The target is a DUF2508 family protein from Bacillota.

Target sequence: MLVFGLSQPKNEKEIERKALLKALRQAEHEMDVALSYFHESTDPEIIDHAIYLMEAAKKKYSYFLKKARQENLFTS

Starting nanobody, numbered sequentially along the chain: QVQLVESGGGLVQVGGSLRLSCVVSGSISSLGSMGWYRQAPGKRREMVADISRSGSTDYAGSVKGRFTISRDNAKKTSYLQMNNVKPEDTGVYYCRLILDDFYWGQGTQVTVSS

Modelled complex:
């Protein structure tokens, strides 16, 4: 059971910070993908899918950005 | 090397307006999320406004309806238009950029006088 004692708070914070950056970049990429569907498709089912994708991506972005503020993860 | 430079701060009377600019320099082709934060003496840095790469905005409740964030990707610049300023808006305003890391400017002082 080495999990309990091995991670220092600063090491865990840096890991969380890196994962957060990755999650934020992914959420912005998902918004870009949704936007491309809106611009490139005339298929109503594809456009409807893009609406849900954009909303989900915006929620993900907002969540992780707020988490970064609350956890003071903007600096290493 | 990515650098953020804020400008446009200064002294402004209560009820007045001020426009802050943040220019991003360095060898980058596109920008991620940008935002504005502020810090008053003795207080924690707080979010003021955020704008995503796609243009979605969010604001702190205390500035909603008075401040507007915008961006010009061709100029690699974010703007914060501050209208109807209040004494509570006094502080150092920092620009934030998200890329492969979080980047901050050095800050620009805004002082609201009565």
């Amino acid at each position: 059971m080495l999990v309990f004692g091995l991670s220092q708070p600063k090491n865990e914070k840096e890991i969380e910070r890196k994962a957060l950056l990755k999650a934020l970049r992914q959420a912005e990429h998902e918004m870009d993908v949704a936007l491309s569907y809106f611009h490139e498709s005339t298929d109503p089912e594809i456009i409807d899918h893009a609406i849900y994708l954009m909303e989900a991506a915006k929620k993900k972005y907002s969540y992780f950005l707020k988490k970064a503020r609350q956890e003071n993860l903007f600096t290493s | 090397q990515v650098q953020l430079v804020e400008s446009g701060g200064g002294l402004v009377q209560v009820g007045g307006s001020l426009r802050l600019s943040c220019v991003v320099s360095g060898s980058i082709s596109s920008l991620g999320s940008m935002g504005w934060y502020r810090q008053a003496p003795g207080k924690r840095r707080e979010m003021v406004a955020d704008i995503s790469r796609s243009g979605s905005t969010d604001y702190a409740g205390s500035v909603k309806g008075r401040f507007t964030i915008s961006r010009d990707n061709a100029k690699k610049t974010s703007y914060l238009q501050m209208n109807n300023v209040k004494p509570e808006d006094t502080g150092v305003y920092y620009c934030r950029l998200i890329l492969d890391d979080f980047y901050w400017g050095q800050g620009t002082q805004v002082t609201v006088s009565s």

All structures and binding effects here are predicted rather than measured, and they could be mistaken.

## Mutant 1: F102→W

The starting nanobody is our first template, the design to beat. Its F102, in CDR3, rests against a hydrophobic patch formed by target L21, L24, L73 and F74. According to the prediction, the F102→W mutant binds worse than the template. It has no reliable placement on the target, so we can only guess that the larger ring is hard to accommodate in this background. The template stays.

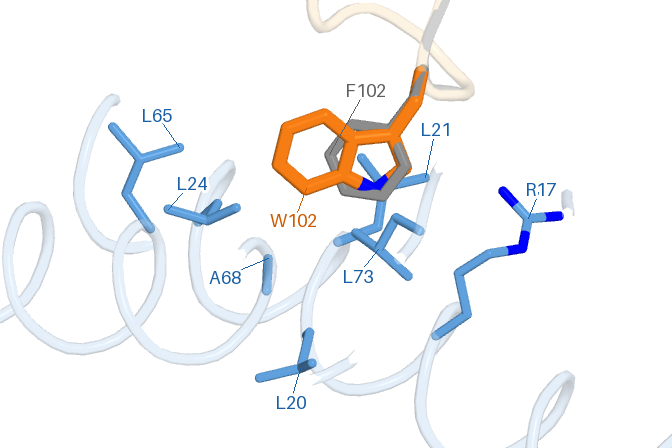
F102→W near target L21, L24 and L73, with the old side chain gray, the new one orange and target residues blue. The close-ups each come from a single predicted structure, whose polar contacts are dashed; a bond that most other predictions lack is treated as absent in the text.

## Mutant 2: I98→M, L99→Y, D101→I

All three sit in CDR3. I98 grazes target L21, L24 and L65, L99 brushes L21 and R25, and D101 forms a salt bridge with R17. This mutant is predicted to bind far more loosely, and it is dropped. No dependable complex emerges, and with bulk, shape and charge changing together, no single mutation can be blamed.

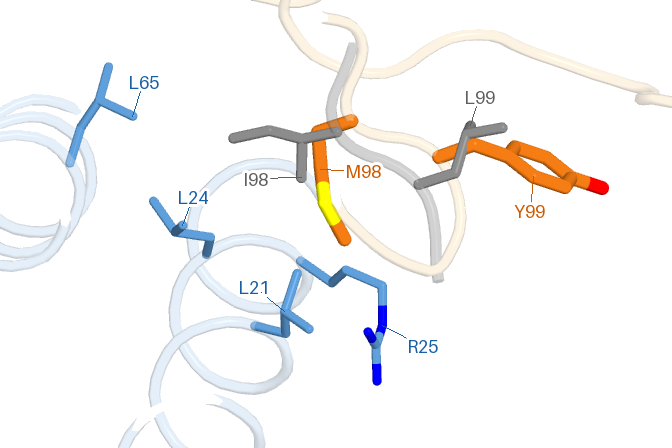
I98→M and L99→Y laid onto the template's pose, beside target L21, L24, R25 and L65.

## Mutant 3: S52→R, S56→F, F102→W

In CDR2, S52 lies against target Y61 and S56 just reaches K58, while F102 occupies its hydrophobic patch. The predicted effect on complex formation is a gain, and this mutant becomes the template.

R52 lies along target K58 and Y61, hydrogen bonding to S62 and the K58 backbone. F56 covers M31 and K58. W102 contacts R17, L21, L24 and F74 and donates a hydrogen bond to the R17 backbone, which phenylalanine cannot do. Nearby, binder R53 gains a salt bridge to target E28. Since the tryptophan lost on its own, the CDR2 changes probably matter, perhaps by steadying a pose that has room for it, but we cannot divide the credit.

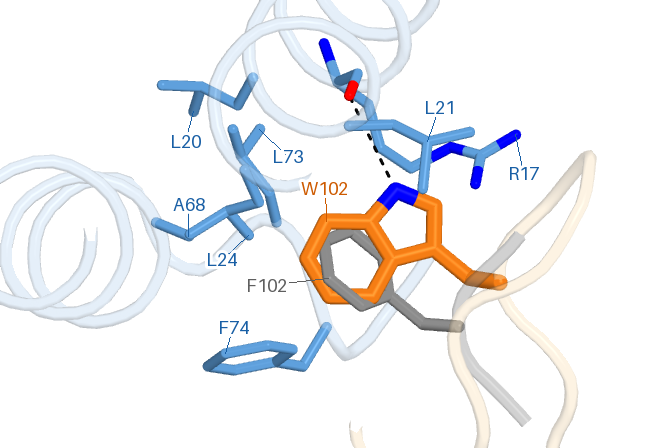
F102→W among target R17, L21, L24 and F74.

## Mutant 4: S33→L

S33, in CDR1, sits against target Y61 and hydrogen bonds to it, while its backbone bonds to E28. In the prediction, S33→L appears highly detrimental to binding, so serine stays. The complex is too uncertain to interpret. Leucine gives up the hydroxyl and needs more space, which this template may not offer.

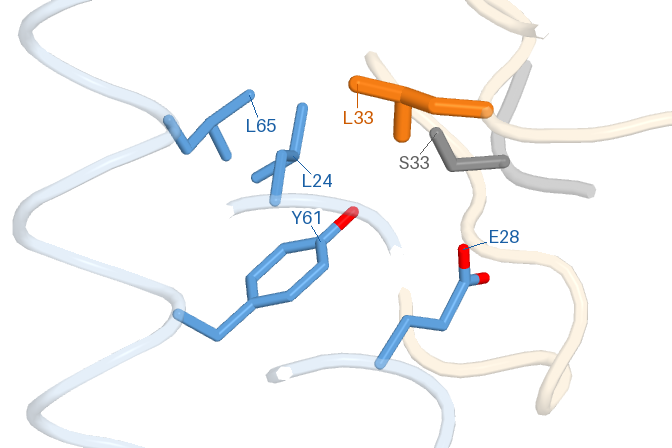
S33→L near target L24, E28, Y61 and L65.

## Mutant 5: R96→Q

R96, at the base of CDR3, makes only glancing contact with target Y61 and L65. The computed consequence of R96→Q is stronger binding, and we carry it forward.

Glutamine itself only skims target F74, and the gains lie elsewhere. Binder Y37 now hydrogen bonds to target R69, and binder D50 forms a salt bridge with it. The S33 backbone bond to E28 disappears, as does the Y37 contact with F74. Removing a positive charge plausibly lets R69 settle against the nanobody.

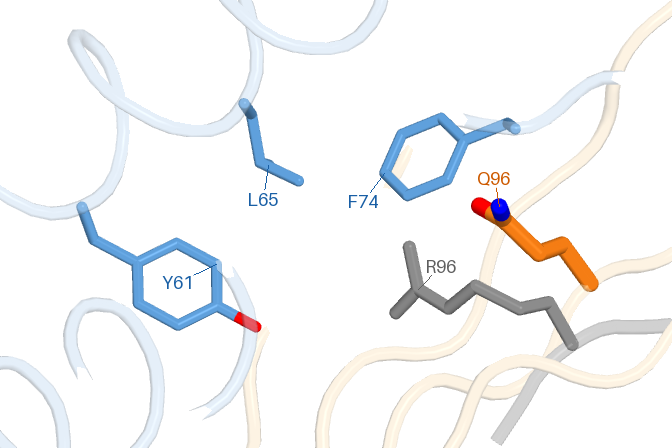
R96→Q with target Y61, L65 and F74.

## Mutant 6: W102→L

In this template, binder W102 spans target R17, L20, L21, L73 and F74. With W102→L, interaction with the target is expected to be strongly disfavoured. Leucine reaches only L21 and F74, and binder Y37 loses its hold on R69. Hydrophobicity alone seems insufficient for a patch this broad, and we keep the tryptophan.

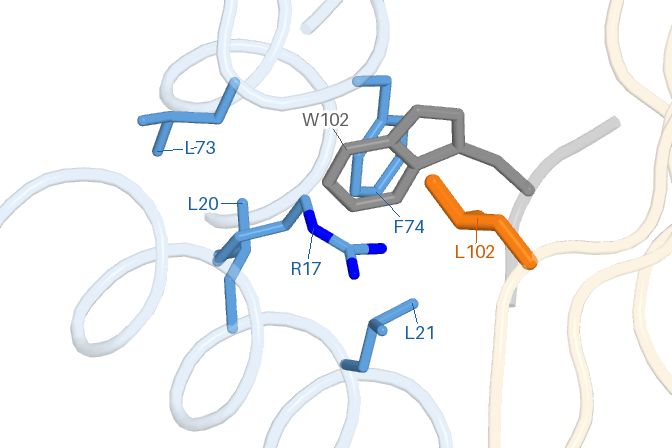
W102→L against target R17, L20, L21, L73 and F74.

## Mutant 7: S33→P

Binder S33 still touches target Y61 and hydrogen bonds to it. The prediction has the S33→P mutant binding much worse than the template. Proline contacts E28 and Y61 without that hydrogen bond, and binder R53 loses its salt bridge to E28. The rigid ring may disturb the loop and its neighbours. The template is unchanged.

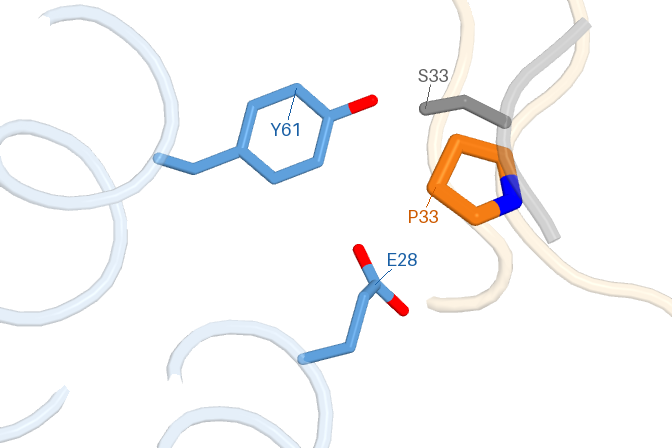
S33→P beside target E28 and Y61.

## Mutant 8: D101→T

D101 in CDR3 pairs with target R17. Predicted binding for D101→T is about on par with the template, which we retain. Threonine gives up the salt bridge and only brushes L21, while binder W102 gains a hydrogen bond to the target F74 backbone. Either the ion pair is worth little, as is common for exposed ones, or the new bond compensates.

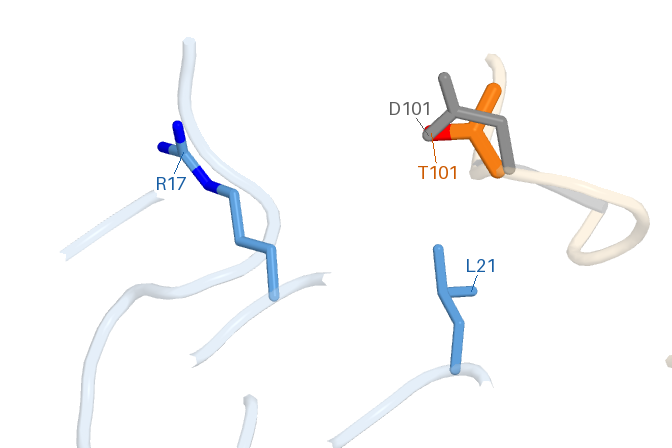
D101→T near target R17 and L21.

## Mutant 9: D101→Y

The same aspartate, partner to target R17, now becomes an aromatic residue. The modelled result is a large loss in complex formation, so D101 remains. Tyrosine makes only slight contact with target L21 and S76, while the binder loses its R53–E28 salt bridge and its I98–L24 contact. Because threonine was tolerated, bulk is a likelier culprit than the missing charge.

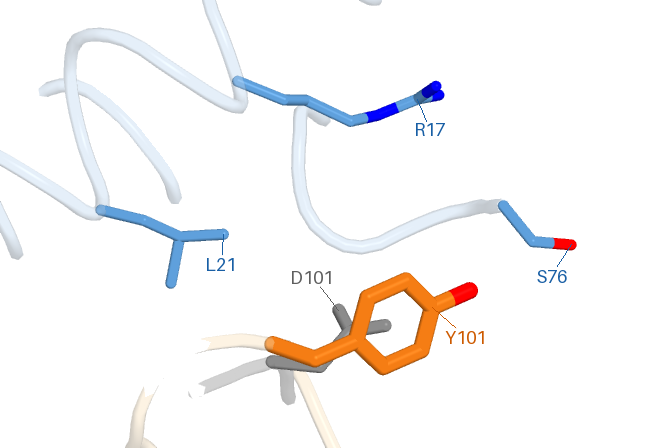
D101→Y with target R17, L21 and S76.

## Mutant 10: S33→D

This mutation replaces the binder serine that hydrogen bonds to target Y61 with a carboxylate. S33→D appears very harmful to predicted binding and is set aside. No convincing pose is found, but a negative charge close to target E28 could be repelled, and would be costly to bury.

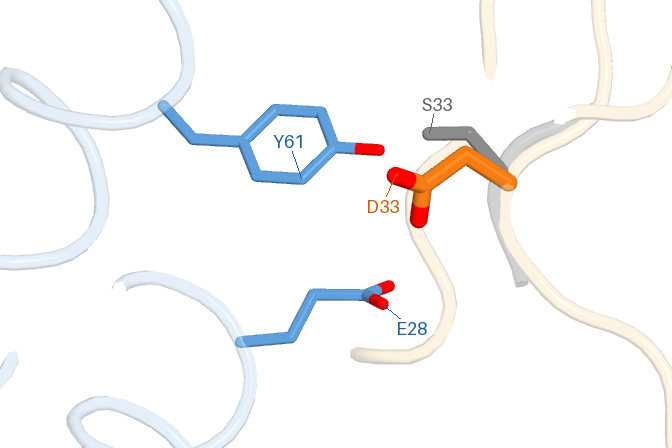
S33→D laid onto the template's pose, next to target E28 and Y61.

## Mutant 11: F56→V

F56 in CDR2 leans on target K58. The expected consequence of F56→V is greatly weakened binding. Valine still touches K58, but binder R53 loses its salt bridge to E28. A short, branched side chain probably covers the lysine's aliphatic stem less well and gives the loop less support. Phenylalanine stays.

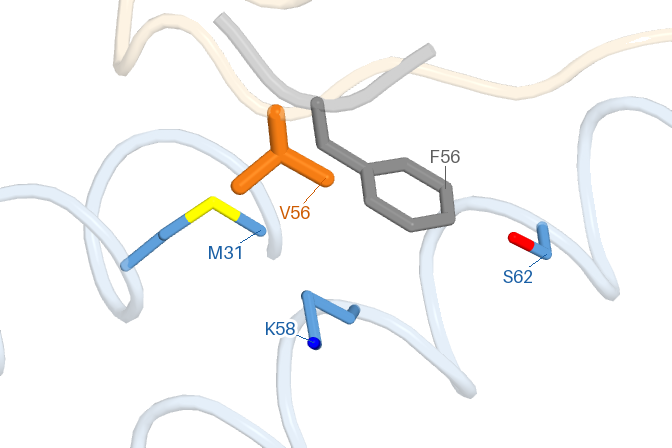
F56→V near target M31, K58 and S62.

## Mutant 12: S33→Q, R52→P, S54→K

Binder S33 and R52 both contact target Y61, with R52 also hydrogen bonding to S62, and S54 in CDR2 touches M31. In this mutant, interaction with the target is predicted to be heavily disfavoured, and none of the mutations is kept. There is no trustworthy pose. Proline removes the arginine's contacts and constrains CDR2, but the other two changes could be just as responsible.

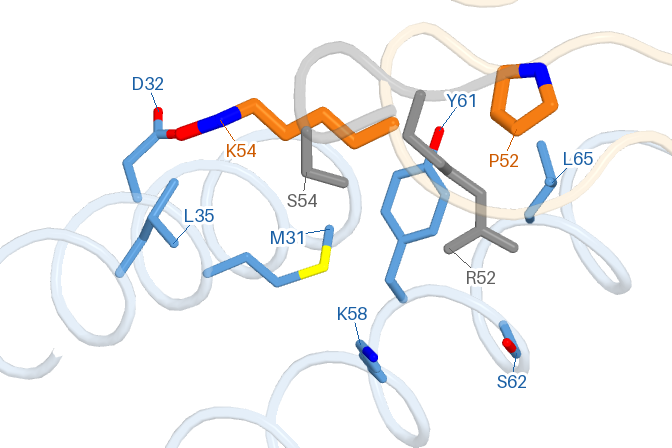
R52→P and S54→K facing target M31, D32, K58, Y61 and S62.

## Mutant 13: F56→N

Here the binder ring that rests on target K58 is exchanged for a small amide. By the prediction, F56→N binds far less well than the template, which stands. The model cannot place the complex with any assurance. As with valine, lost nonpolar surface is a reasonable explanation.

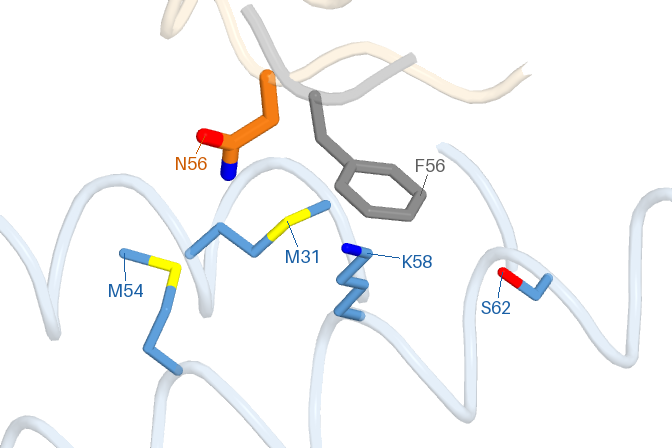
F56→N near target M31, K58 and S62.

## Mutant 14: S33→L

Binder S33 touches and hydrogen bonds to target Y61, in a template that now carries Q96. The mutant is predicted to bind more tightly, and it becomes the new template.

Leucine fits against target Y61 and L65, trading a hydrogen bond for hydrophobic contact, and binder R52 draws closer to S62. This same mutation failed badly in mutant 4, and the two backgrounds differ only by R96→Q. The arginine also approached Y61 and L65, so replacing it may have made room for leucine.

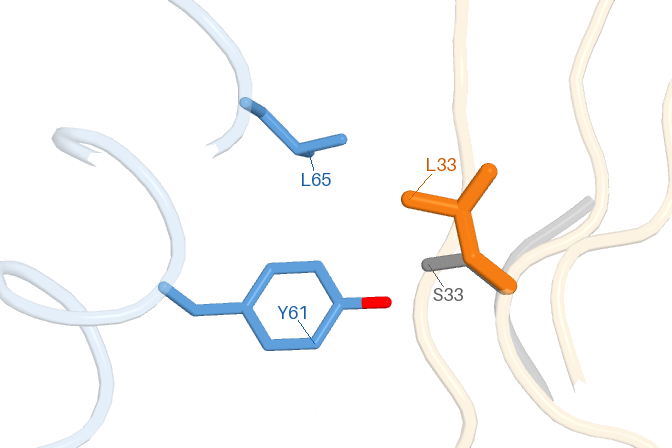
S33→L against target Y61 and L65.

## Mutant 15: F56→Y

Binder F56 now lies across target M31 and K58. The computed effect of F56→Y on complex formation is a large loss, so the template holds. Tyrosine touches the same residues, and binder R53 loses some contact with E28. That hardly explains so large a drop, though the added hydroxyl may be awkward to accommodate.

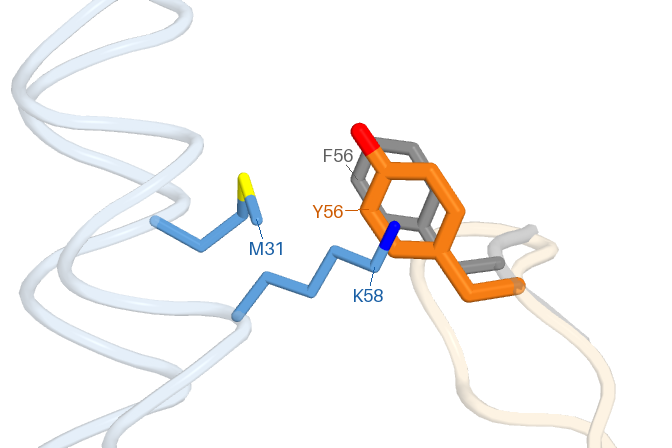
F56→Y over target M31 and K58.

## Mutant 16: D50→F

D50 in CDR2 forms a salt bridge with target R69. D50→F appears severely detrimental to modelled binding and is discarded. No credible pose results. The mutation removes the arginine's charged partner and adds a bulky ring, and either could account for the loss.

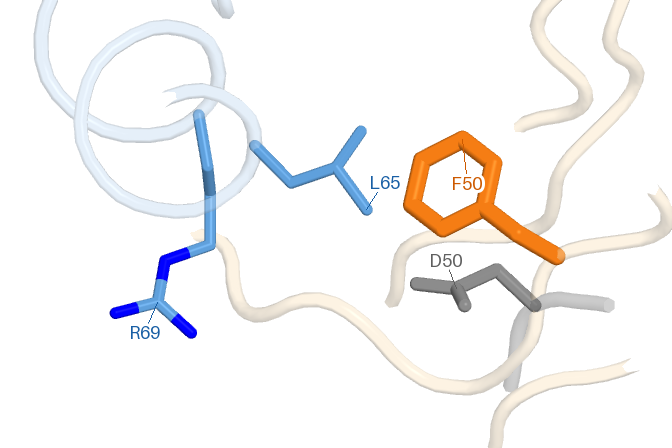
D50→F near target L65 and R69.

## What the predictions favour

The best design is mutant 14, carrying S33→L, S52→R, S56→F, R96→Q and F102→W. It is predicted to bind far better than the starting nanobody, although its modelled interface is only moderately certain.

Final sequence: QVQLVESGGGLVQVGGSLRLSCVVSGSISSLGLMGWYRQAPGKRREMVADIRRSGFTDYAGSVKGRFTISRDNAKKTSYLQMNNVKPEDTGVYYCQLILDDWYWGQGTQVTVSS

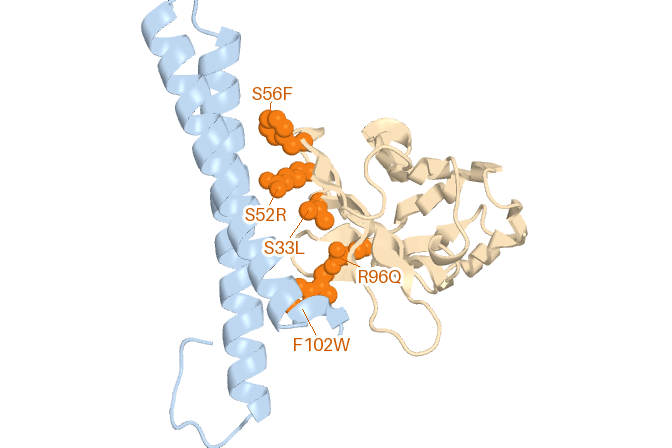
The final complex, with the target pale blue, the binder pale orange and the side chains that differ from the start as orange spheres.

The predictions favour a binder that covers the nonpolar patches on this helical target and complements the charges around them. The patch around target L21, L73 and F74 suits a broad aromatic at binder position 102, with I98 and framework W104 also meeting F74. Target M31 and K58 suit phenylalanine at 56, where valine, asparagine and even tyrosine fare poorly. Target Y61 and L65 take leucine at 33 once position 96 is glutamine rather than arginine.

For the polar contacts, the models favour keeping binder D50 and Y37 opposite target R69, R52 reaching S62 and the K58 backbone, and R53 paired with E28 and D32, although most of these were not tested singly. The salt bridge from binder D101 to target R17 looks dispensable.

The changes to avoid are proline or aspartate at 33, bulky rings at 50 or 101, and leucine at 102. Background matters too, since both L33 and W102 lose when first tried and belong to the best predicted design once other positions have changed.